The surface this nanobody covers is mostly helical, a patch of prolines, valines and aromatic rings interspersed with charged side chains. It belongs to a DUF1311 domain-containing protein from Synechococcus sp. HK01-R.

Target sequence: MRQLLIVGALALVPQPAAAQPARIQCPGATTPQMRYCAAKSWEQSDAQLRQKVGKRLMEQWHEATKALCSYAYAPYKDGTIYPQMVVGCDDRLNRALLKEFRRRASP

Starting nanobody: QVQLQESGGGLVQAGGSLRLSCAASGSIVSGNDFTWYRQAPGKQREWVATMFRRGYLVYASSVEGRFTLSRDNAKNTVYLQMNSLKPEDTAVYYCNLDKAGLDYWGQGTQVTVSS

Co-folded model of the target and the binder:
Amino acid sequence: MRQLLIVGALALVPQPAAAQPARIQCPGATTPQMRYCAAKSWEQSDAQLRQKVGKRLMEQWHEATKALCSYAYAPYKDGTIYPQMVVGCDDRLNRALLKEFRRRASP
Amino acid sequence: QVQLQESGGGLVQAGGSLRLSCAASGSIVSGNDFTWYRQAPGKQREWVATMFRRGYLVYASSVEGRFTLSRDNAKNTVYLQMNSLKPEDTAVYYCNLDKAGLDYWGQGTQVTVSS
């Protein structure tokens, strides 16, 4: 009869994980989550490129990719998802260039 | 607690300028993404411009070339400089902070552009 009271004590801890703020699973489901996830991915690829590319070339690359991505996604330019589309496009172009560096002169 | 306070709205004639401010407390502006939205009477809220925390700036087509985002980290404040204002810019302007995928909103500031 008193061992059934242990079950009641376990009921006092019913919300340890469910009460915590949501952890972001990228690419996200809501506009703020998608915006955060796209920017975070871009920050990672931008940082990796800057380790391989001199400052001047990196500035030229970023200026060009932002302009081209803005052009490519122009049909969406007044929508709430446009910021993450543009930064996501820039991120994908950075990763394509990083792939070229990893090819390492294909000997 | 993250709190955002917009200011700098008002009444201005078409062709005029205003600078909106979004002062943040409880979070650092340089570590988060900021978005300006606006809502005109009887319309859906629309996206205006976004400043990603690394300084990546994106503008809606209706405001590009006329509006400029900036920030002052010492004052923990983001700005929207609005030039060449048009009657269709009349709206309540809202500042949004995106902290790791969580939205925080200001209460808005009214901008009214008379023809």
């Amino acid at each position: 009869m008193r061992q059934l009271l242990i079950v009641g004590a376990l009921a006092l801890v019913p919300q340890p994980a469910a009460a915590q703020p949501a952890r972001i699973q990228c690419p996200g489901a809501t506009t703020p989550q998608m915006r955060y996830c796209a920017a975070k991915s871009w920050e990672q690829s931008d940082a990796q490129l800057r380790q391989k590319v001199g400052k001047r070339l990196m500035e030229q690359w970023h200026e060009a990719t932002k302009a081209l991505c803005s052009y490519a996604y122009a049909p969406y330019k007044d929508g709430t998802i446009y910021p993450q589309m543009v930064v996501g496009c820039d991120d994908r172009l950075n990763r394509a260039l990083l792939k070229e560096f990893r090819r390492r002169a294909s000997p | 607690q993250v709190q955002l306070q917009e200011s700098g709205g008002g009444l201005v004639q078409a062709g005029g300028s205003l600078r909106l401010s979004c002062a943040a407390s409880g979070s650092i502006v340089s570590g988060n993404d900021f978005t300006w939205y606006r809502q005109a009477p009887g319309k859906q809220r629309e996206w205006v411009a976004t400043m990603f925390r690394r300084g990546y700036l994106v503008y809606a087509s209706s405001v590009e070339g006329r509006f400029t985002l900036s920030r002052d980290n010492a004052k923990n404040t983001v700005y929207l400089q609005m030039n060449s204002l048009k009657p269709e810019d009349t709206a309540v302007y809202y500042c949004n902070l995106d902290k790791a995928g969580l939205d925080y909103w200001g209460q808005g500031t009214q901008v009214t552009v008379s023809s």

All structures and outcomes here are computed, so the verdicts reflect predictions rather than measurements. Numbering is sequential along each chain, without an antibody scheme. Each design mutates the baseline, the best binder so far.

## Design 1

Q: In the binder's CDR3 loop, D103 rests on target P32 and forms a salt bridge with target R35. What does D103→M do?

A: Predicted affinity is far lower, and no reliable pose emerges. Methionine cannot pair with arginine's charge, which may explain the drop.

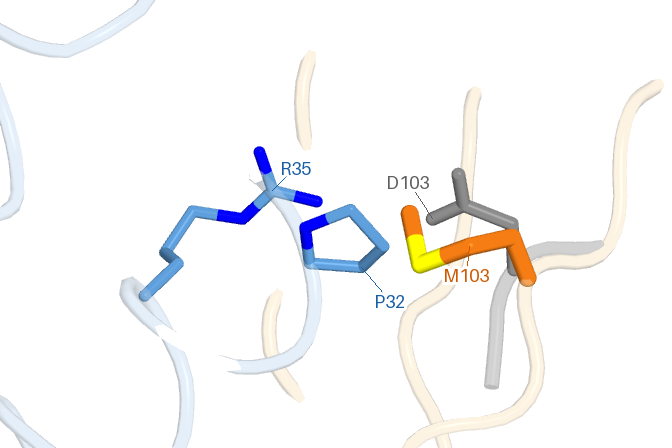
D103→M near target P32 and R35, with the old side chain gray, the new one orange and target residues blue. Dashes in these pictures mark polar contacts in a single prediction; the text counts only contacts that most of the models share.

## Design 2

Q: Binder D98 contacts target P32 and salt-bridges R35, while A100 lies against target Y36. How does D98→E + A100→S fare?

A: It comes out behind in the prediction, with its placement uncertain. Either the longer acid or the more polar serine could be responsible.

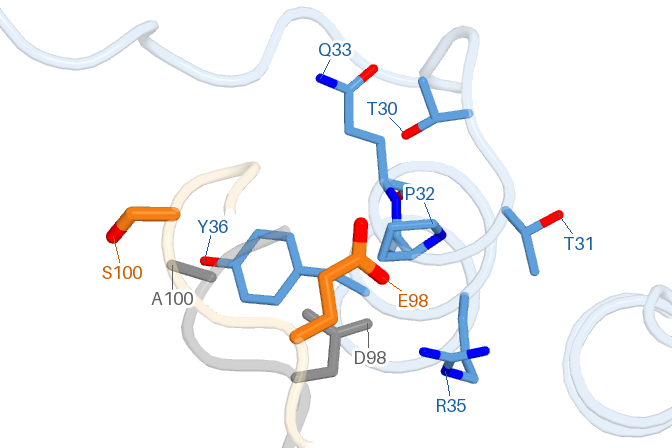
D98→E + A100→S near target P32, R35 and Y36.

## Design 3

Q: T35 in CDR1 grazes target R35, and L102 in CDR3 has no steady partner. What follows from T35→N + L102→V?

A: Predicted binding is stronger, and both mutations enter the baseline. N35 packs against target R35 and V102 brushes target P32, while binder N96 loses its hydrogen bond to R35. Closer packing may help, but neither mutation can be credited alone.

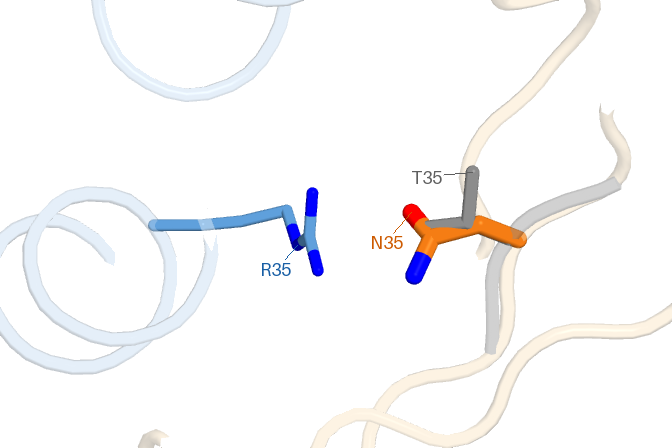
T35→N beside target R35.

## Design 4

Q: Y56 in CDR2 touches target W42, H62, K66, V86 and V87 and hydrogen-bonds to D90. What happens with Y56→V?

A: A large predicted loss follows, with no dependable pose. Valine probably cannot replace the ring's broad surface and polar tip.

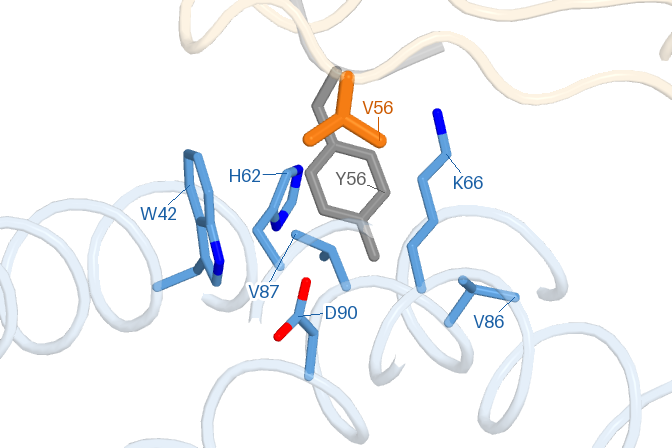
Y56→V among target W42, H62, K66, V86, V87 and D90.

## Design 5

Q: Binder D98 sits against target P32 and pairs with R35. How does D98→T compare?

A: It is far inferior by the score. T98 contacts target Y36 instead, and binder A100 loses its contact with that ring. Removing the acid may shift how CDR3 sits.

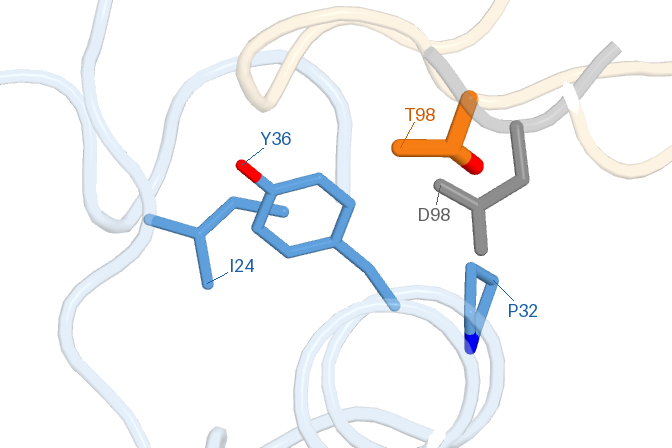
D98→T with target I24, P32 and Y36.

## Design 6

Q: Y56→F removes only the hydroxyl from the binder ring that spans the target's V86 and V87 patch and bonds to D90. What results?

A: Predicted affinity is lower. F56 keeps only target V87, while binder R54 loses its salt bridge to target D46 and A100 leaves target Y36. The hydroxyl may help position the ring.

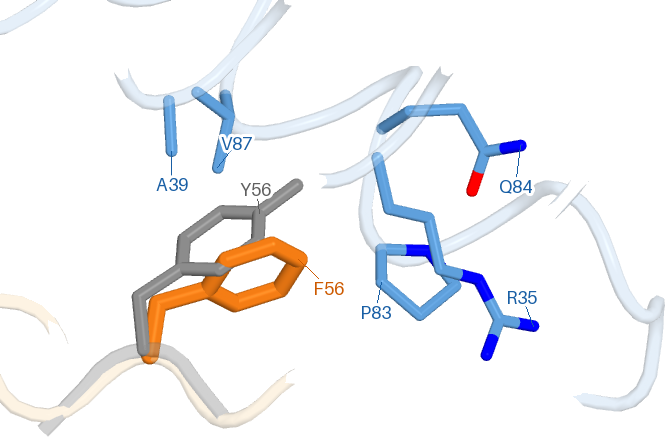
Y56→F near target R35, A39, P83, Q84 and V87.

## Design 7

Q: In CDR2, R53 salt-bridges target E43, and Y56 covers the target patch around V86 and D90. What about R53→Y + Y56→I?

A: Predicted binding is much weaker, and the pose is unresolved. Losing Y56 could suffice, so the cost of changing R53 is unknown.

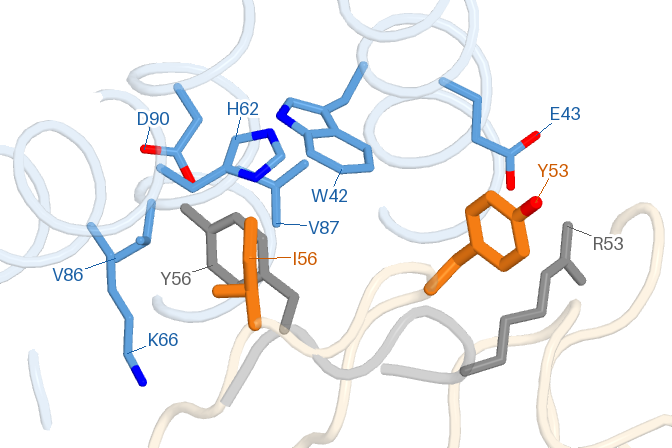
R53→Y + Y56→I near target W42, E43, K66, V86 and D90.

## Design 8

Q: G101 in CDR3 skims target I24, P32, Q33 and Y36. What is the effect of G101→I?

A: The design comes out far behind in the prediction and has no convincing pose. The loop may need glycine's flexibility or lack room for a branched side chain.

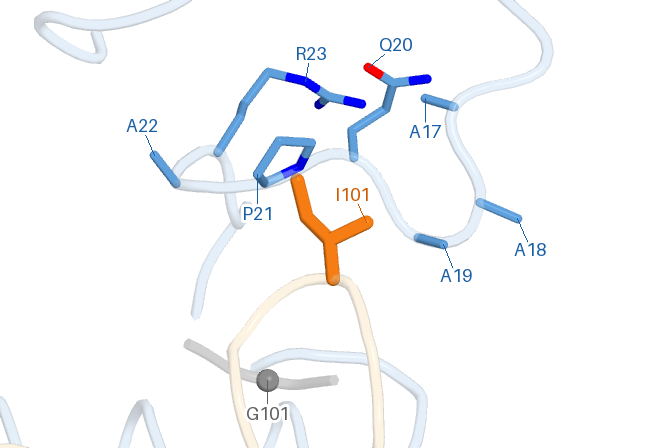
G101→I overlaid on the earlier pose, with target A17 through R23.

## Design 9

Q: D103→H puts a ring where the binder's acid meets target P32 and R35. How does it fare?

A: It brings a predicted loss. The binder adopts a different pose, with H103 packing against and hydrogen-bonding to target R23. As with methionine, the missing negative charge is a plausible cause.

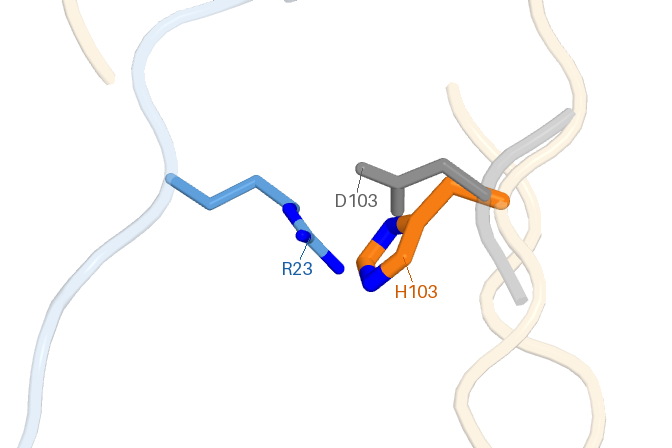
D103→H beside target R23.

## Design 10

Q: R54 in CDR2 lies on target W42 and E43, salt-bridges D46 and sits near the positive R50. What does R54→W do?

A: Predicted affinity is higher, and W54 joins the baseline. It packs against target A39, W42, E43 and V87, although binder W47 loses target T80 and Y56 loses target W42 and H62. Broader nonpolar contact and relief from charge repulsion probably outweigh the lost salt bridge.

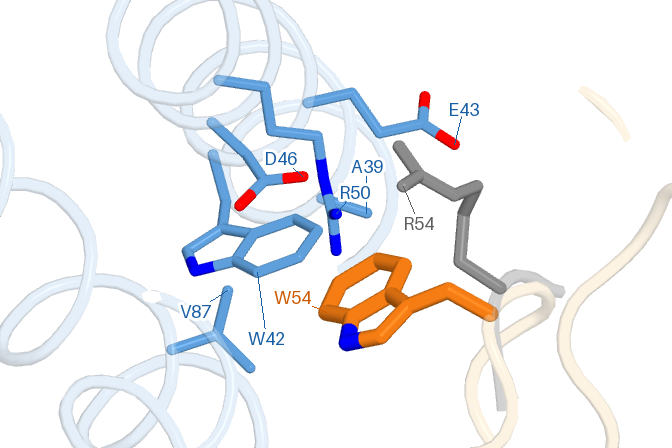
R54→W among target A39, W42, E43, D46, R50 and V87.

## Design 11

Q: Binder Y56 now contacts target K66, V86 and V87, and A100 meets target Y36. How does Y56→L + A100→F compare?

A: It is far inferior by the score. L56 retains only K66, while F100 still touches Y36. Uncovering the target's valines is a likely cause, though phenylalanine may contribute.

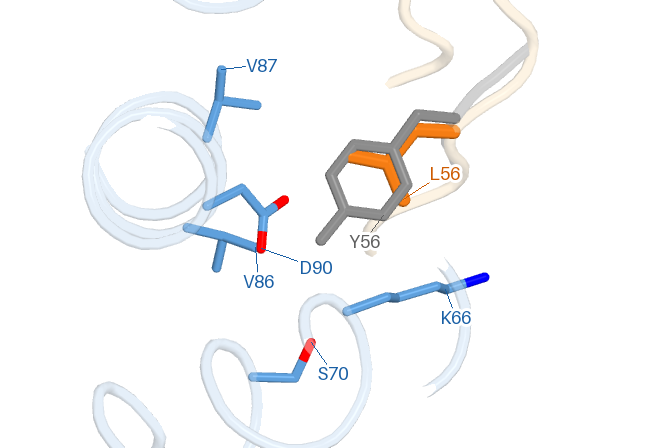
Y56→L near target K66, S70, V86, V87 and D90.

## Design 12

Q: L57 in CDR2 only brushes target K66 in this baseline. What follows from L57→R?

A: Predicted binding is about the same, and the baseline keeps leucine. R57 finds no steady target partner, suggesting that this side chain contributes little.

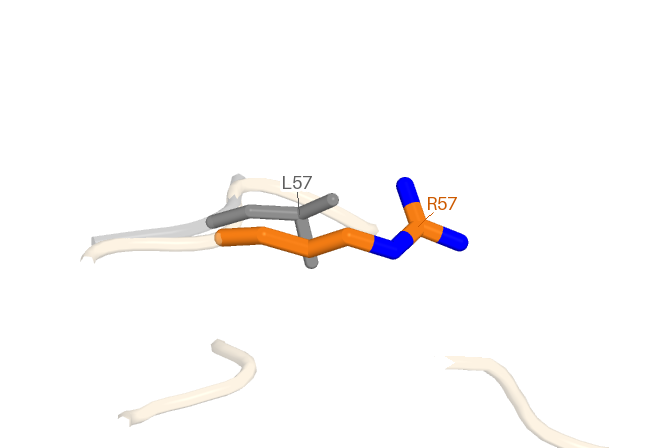
L57→R, with no target residue near enough to draw.

## Design 13

Q: N96 in CDR3 lightly touches target R35. What happens with N96→Y?

A: Predicted affinity is much lower, with no trustworthy pose. The bulky ring may crowd the binder residues gathered around that arginine.

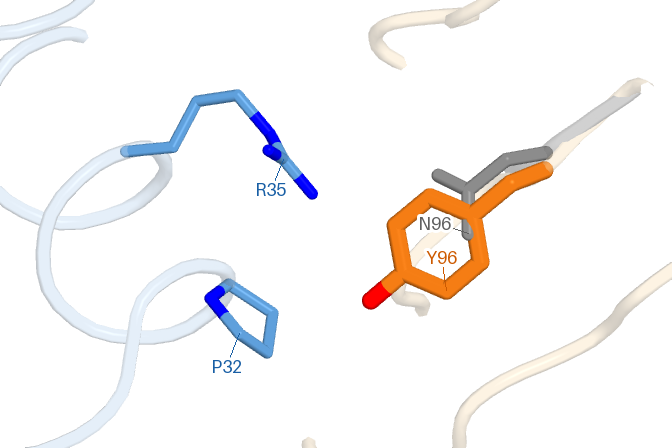
N96→Y near target P32 and R35.

## Design 14

Q: Binder N35 rests against target R35, and Y56 against target K66, V86 and V87. What does N35→Q + Y56→G yield?

A: Predicted binding is weaker. Q35 adds a hydrogen bond to target R35, but binder F52 loses that arginine and G56 makes no steady contact. The missing ring probably dominates, though the two effects are not separated.

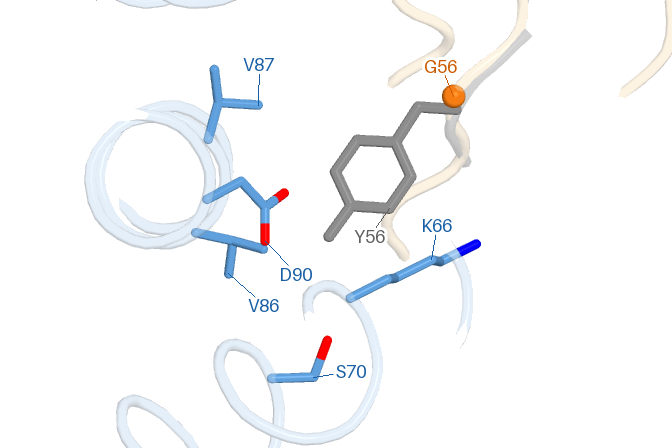
Y56→G near target K66, S70, V86, V87 and D90.

## Design 15

Q: Binder W54 covers target A39, W42, E43 and V87. How does W54→Y fare?

A: The predicted loss is large, and the pose is uncertain. An aromatic ring alone seems insufficient, and tryptophan's larger, less polar surface may be what fits.

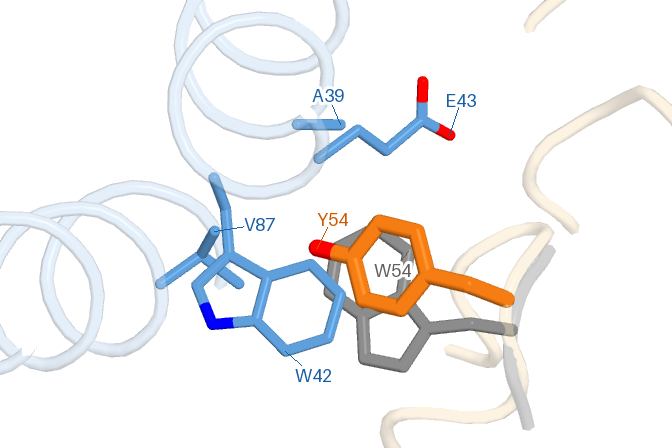
W54→Y among target A39, W42, E43 and V87.

## Design 16

Q: D33 in CDR1 grazes target A39. What is the effect of D33→I?

A: It comes out ahead in the prediction and becomes the baseline. I33 packs against target R35, binder N35 switches from packing to hydrogen bonding with that arginine, and W47 regains target T80. Binder D98 loses its packing and salt bridge with R35. Nonpolar contact along the arginine's carbon chain may help compensate.

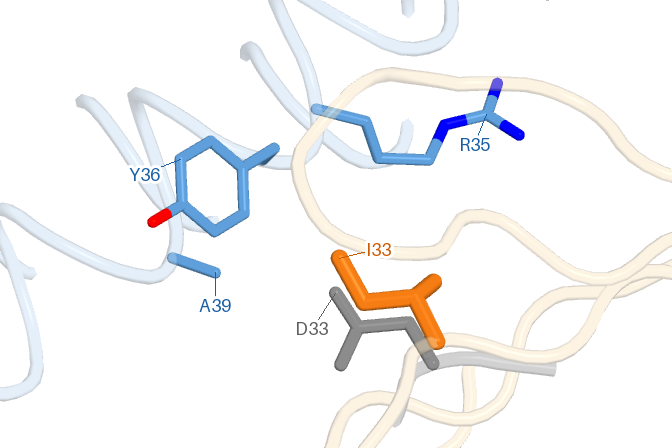
D33→I beside target R35, Y36 and A39.

## Design 17

Q: A100 in CDR3 leans on target Y36. What does A100→I do?

A: Predicted affinity is essentially unchanged, so alanine stays. I100 touches the same ring, and its extra bulk apparently adds little.

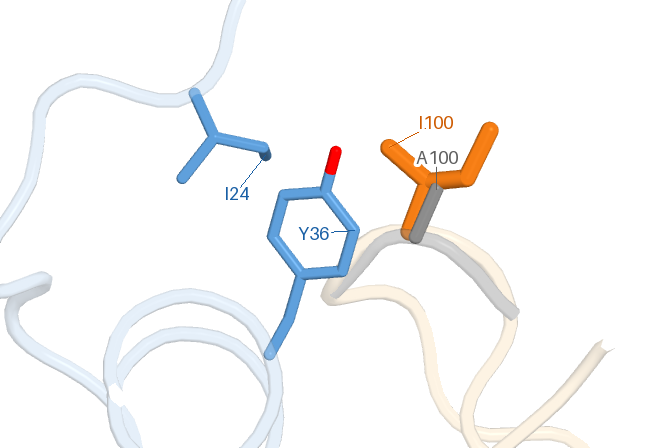
A100→I near target I24 and Y36.

## Design 18

Q: N32 in CDR1 has no steady target contact. How does N32→D compare?

A: It is about level by the score and is not kept. D32 also lacks a partner. Elsewhere, binder N35 trades its hydrogen bond to target R35 for packing, R53 packs against target E43 but nears the positive K40, and W54 loses target A39 and V87. These shifts do not clearly explain the tie.

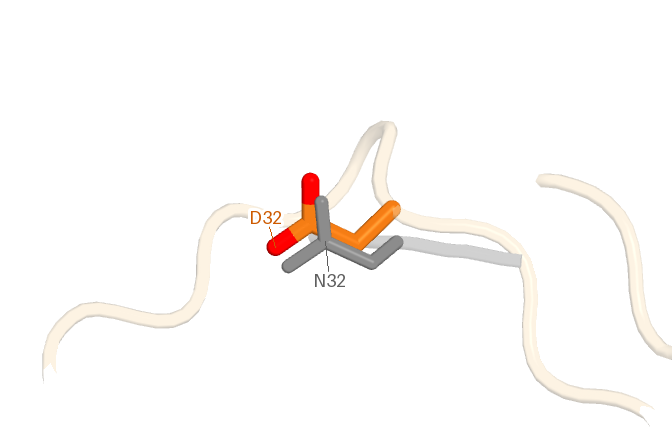
N32→D, with no target residue near enough to draw.

## The resulting binder

Design 16 is the best overall. It carries D33→I + T35→N + R54→W + L102→V, has a confidently modelled interface, and shows far stronger predicted binding than the start.

Final sequence: QVQLQESGGGLVQAGGSLRLSCAASGSIVSGNIFNWYRQAPGKQREWVATMFRWGYLVYASSVEGRFTLSRDNAKNTVYLQMNSLKPEDTAVYYCNLDKAGVDYWGQGTQVTVSS

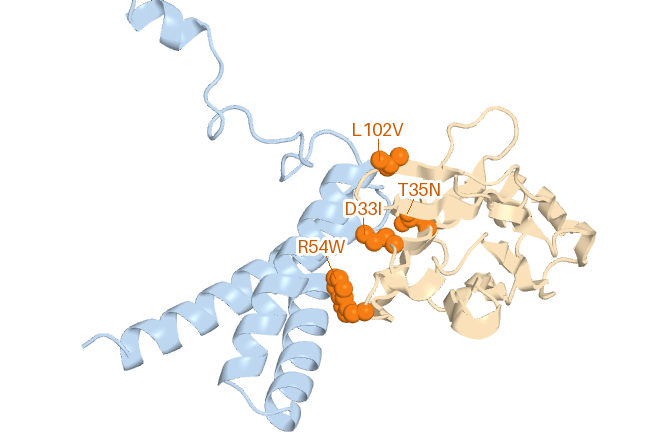
The whole final complex, with the target pale blue, the binder pale orange and the mutated side chains as orange spheres.

The predictions favor an aromatic CDR2 over the target's helices: tryptophan at 54 against A39, W42, E43 and V87, and tyrosine at 56 against K66, V86 and V87. Binder W47, T50, F52 and V58 cover the area around target Y82 and P83, while R53 and E64 pair with target E43 and K77, though none of these is tested alone.

Around target R35, they favor mixed chemistry, with nonpolar binder I33 alongside hydrogen bonds from N35 and Y37. Aspartate remains the preferred choice at binder 98 and 103, although both end up packing against target P32 without their original salt bridges.

Binder positions 32, 57 and 100 each tolerate a substitution without predicted gain. The predictions argue against replacing Y56, even with phenylalanine, shrinking W54 to tyrosine, removing the acid at 98 or 103, or adding bulk at N96 or G101.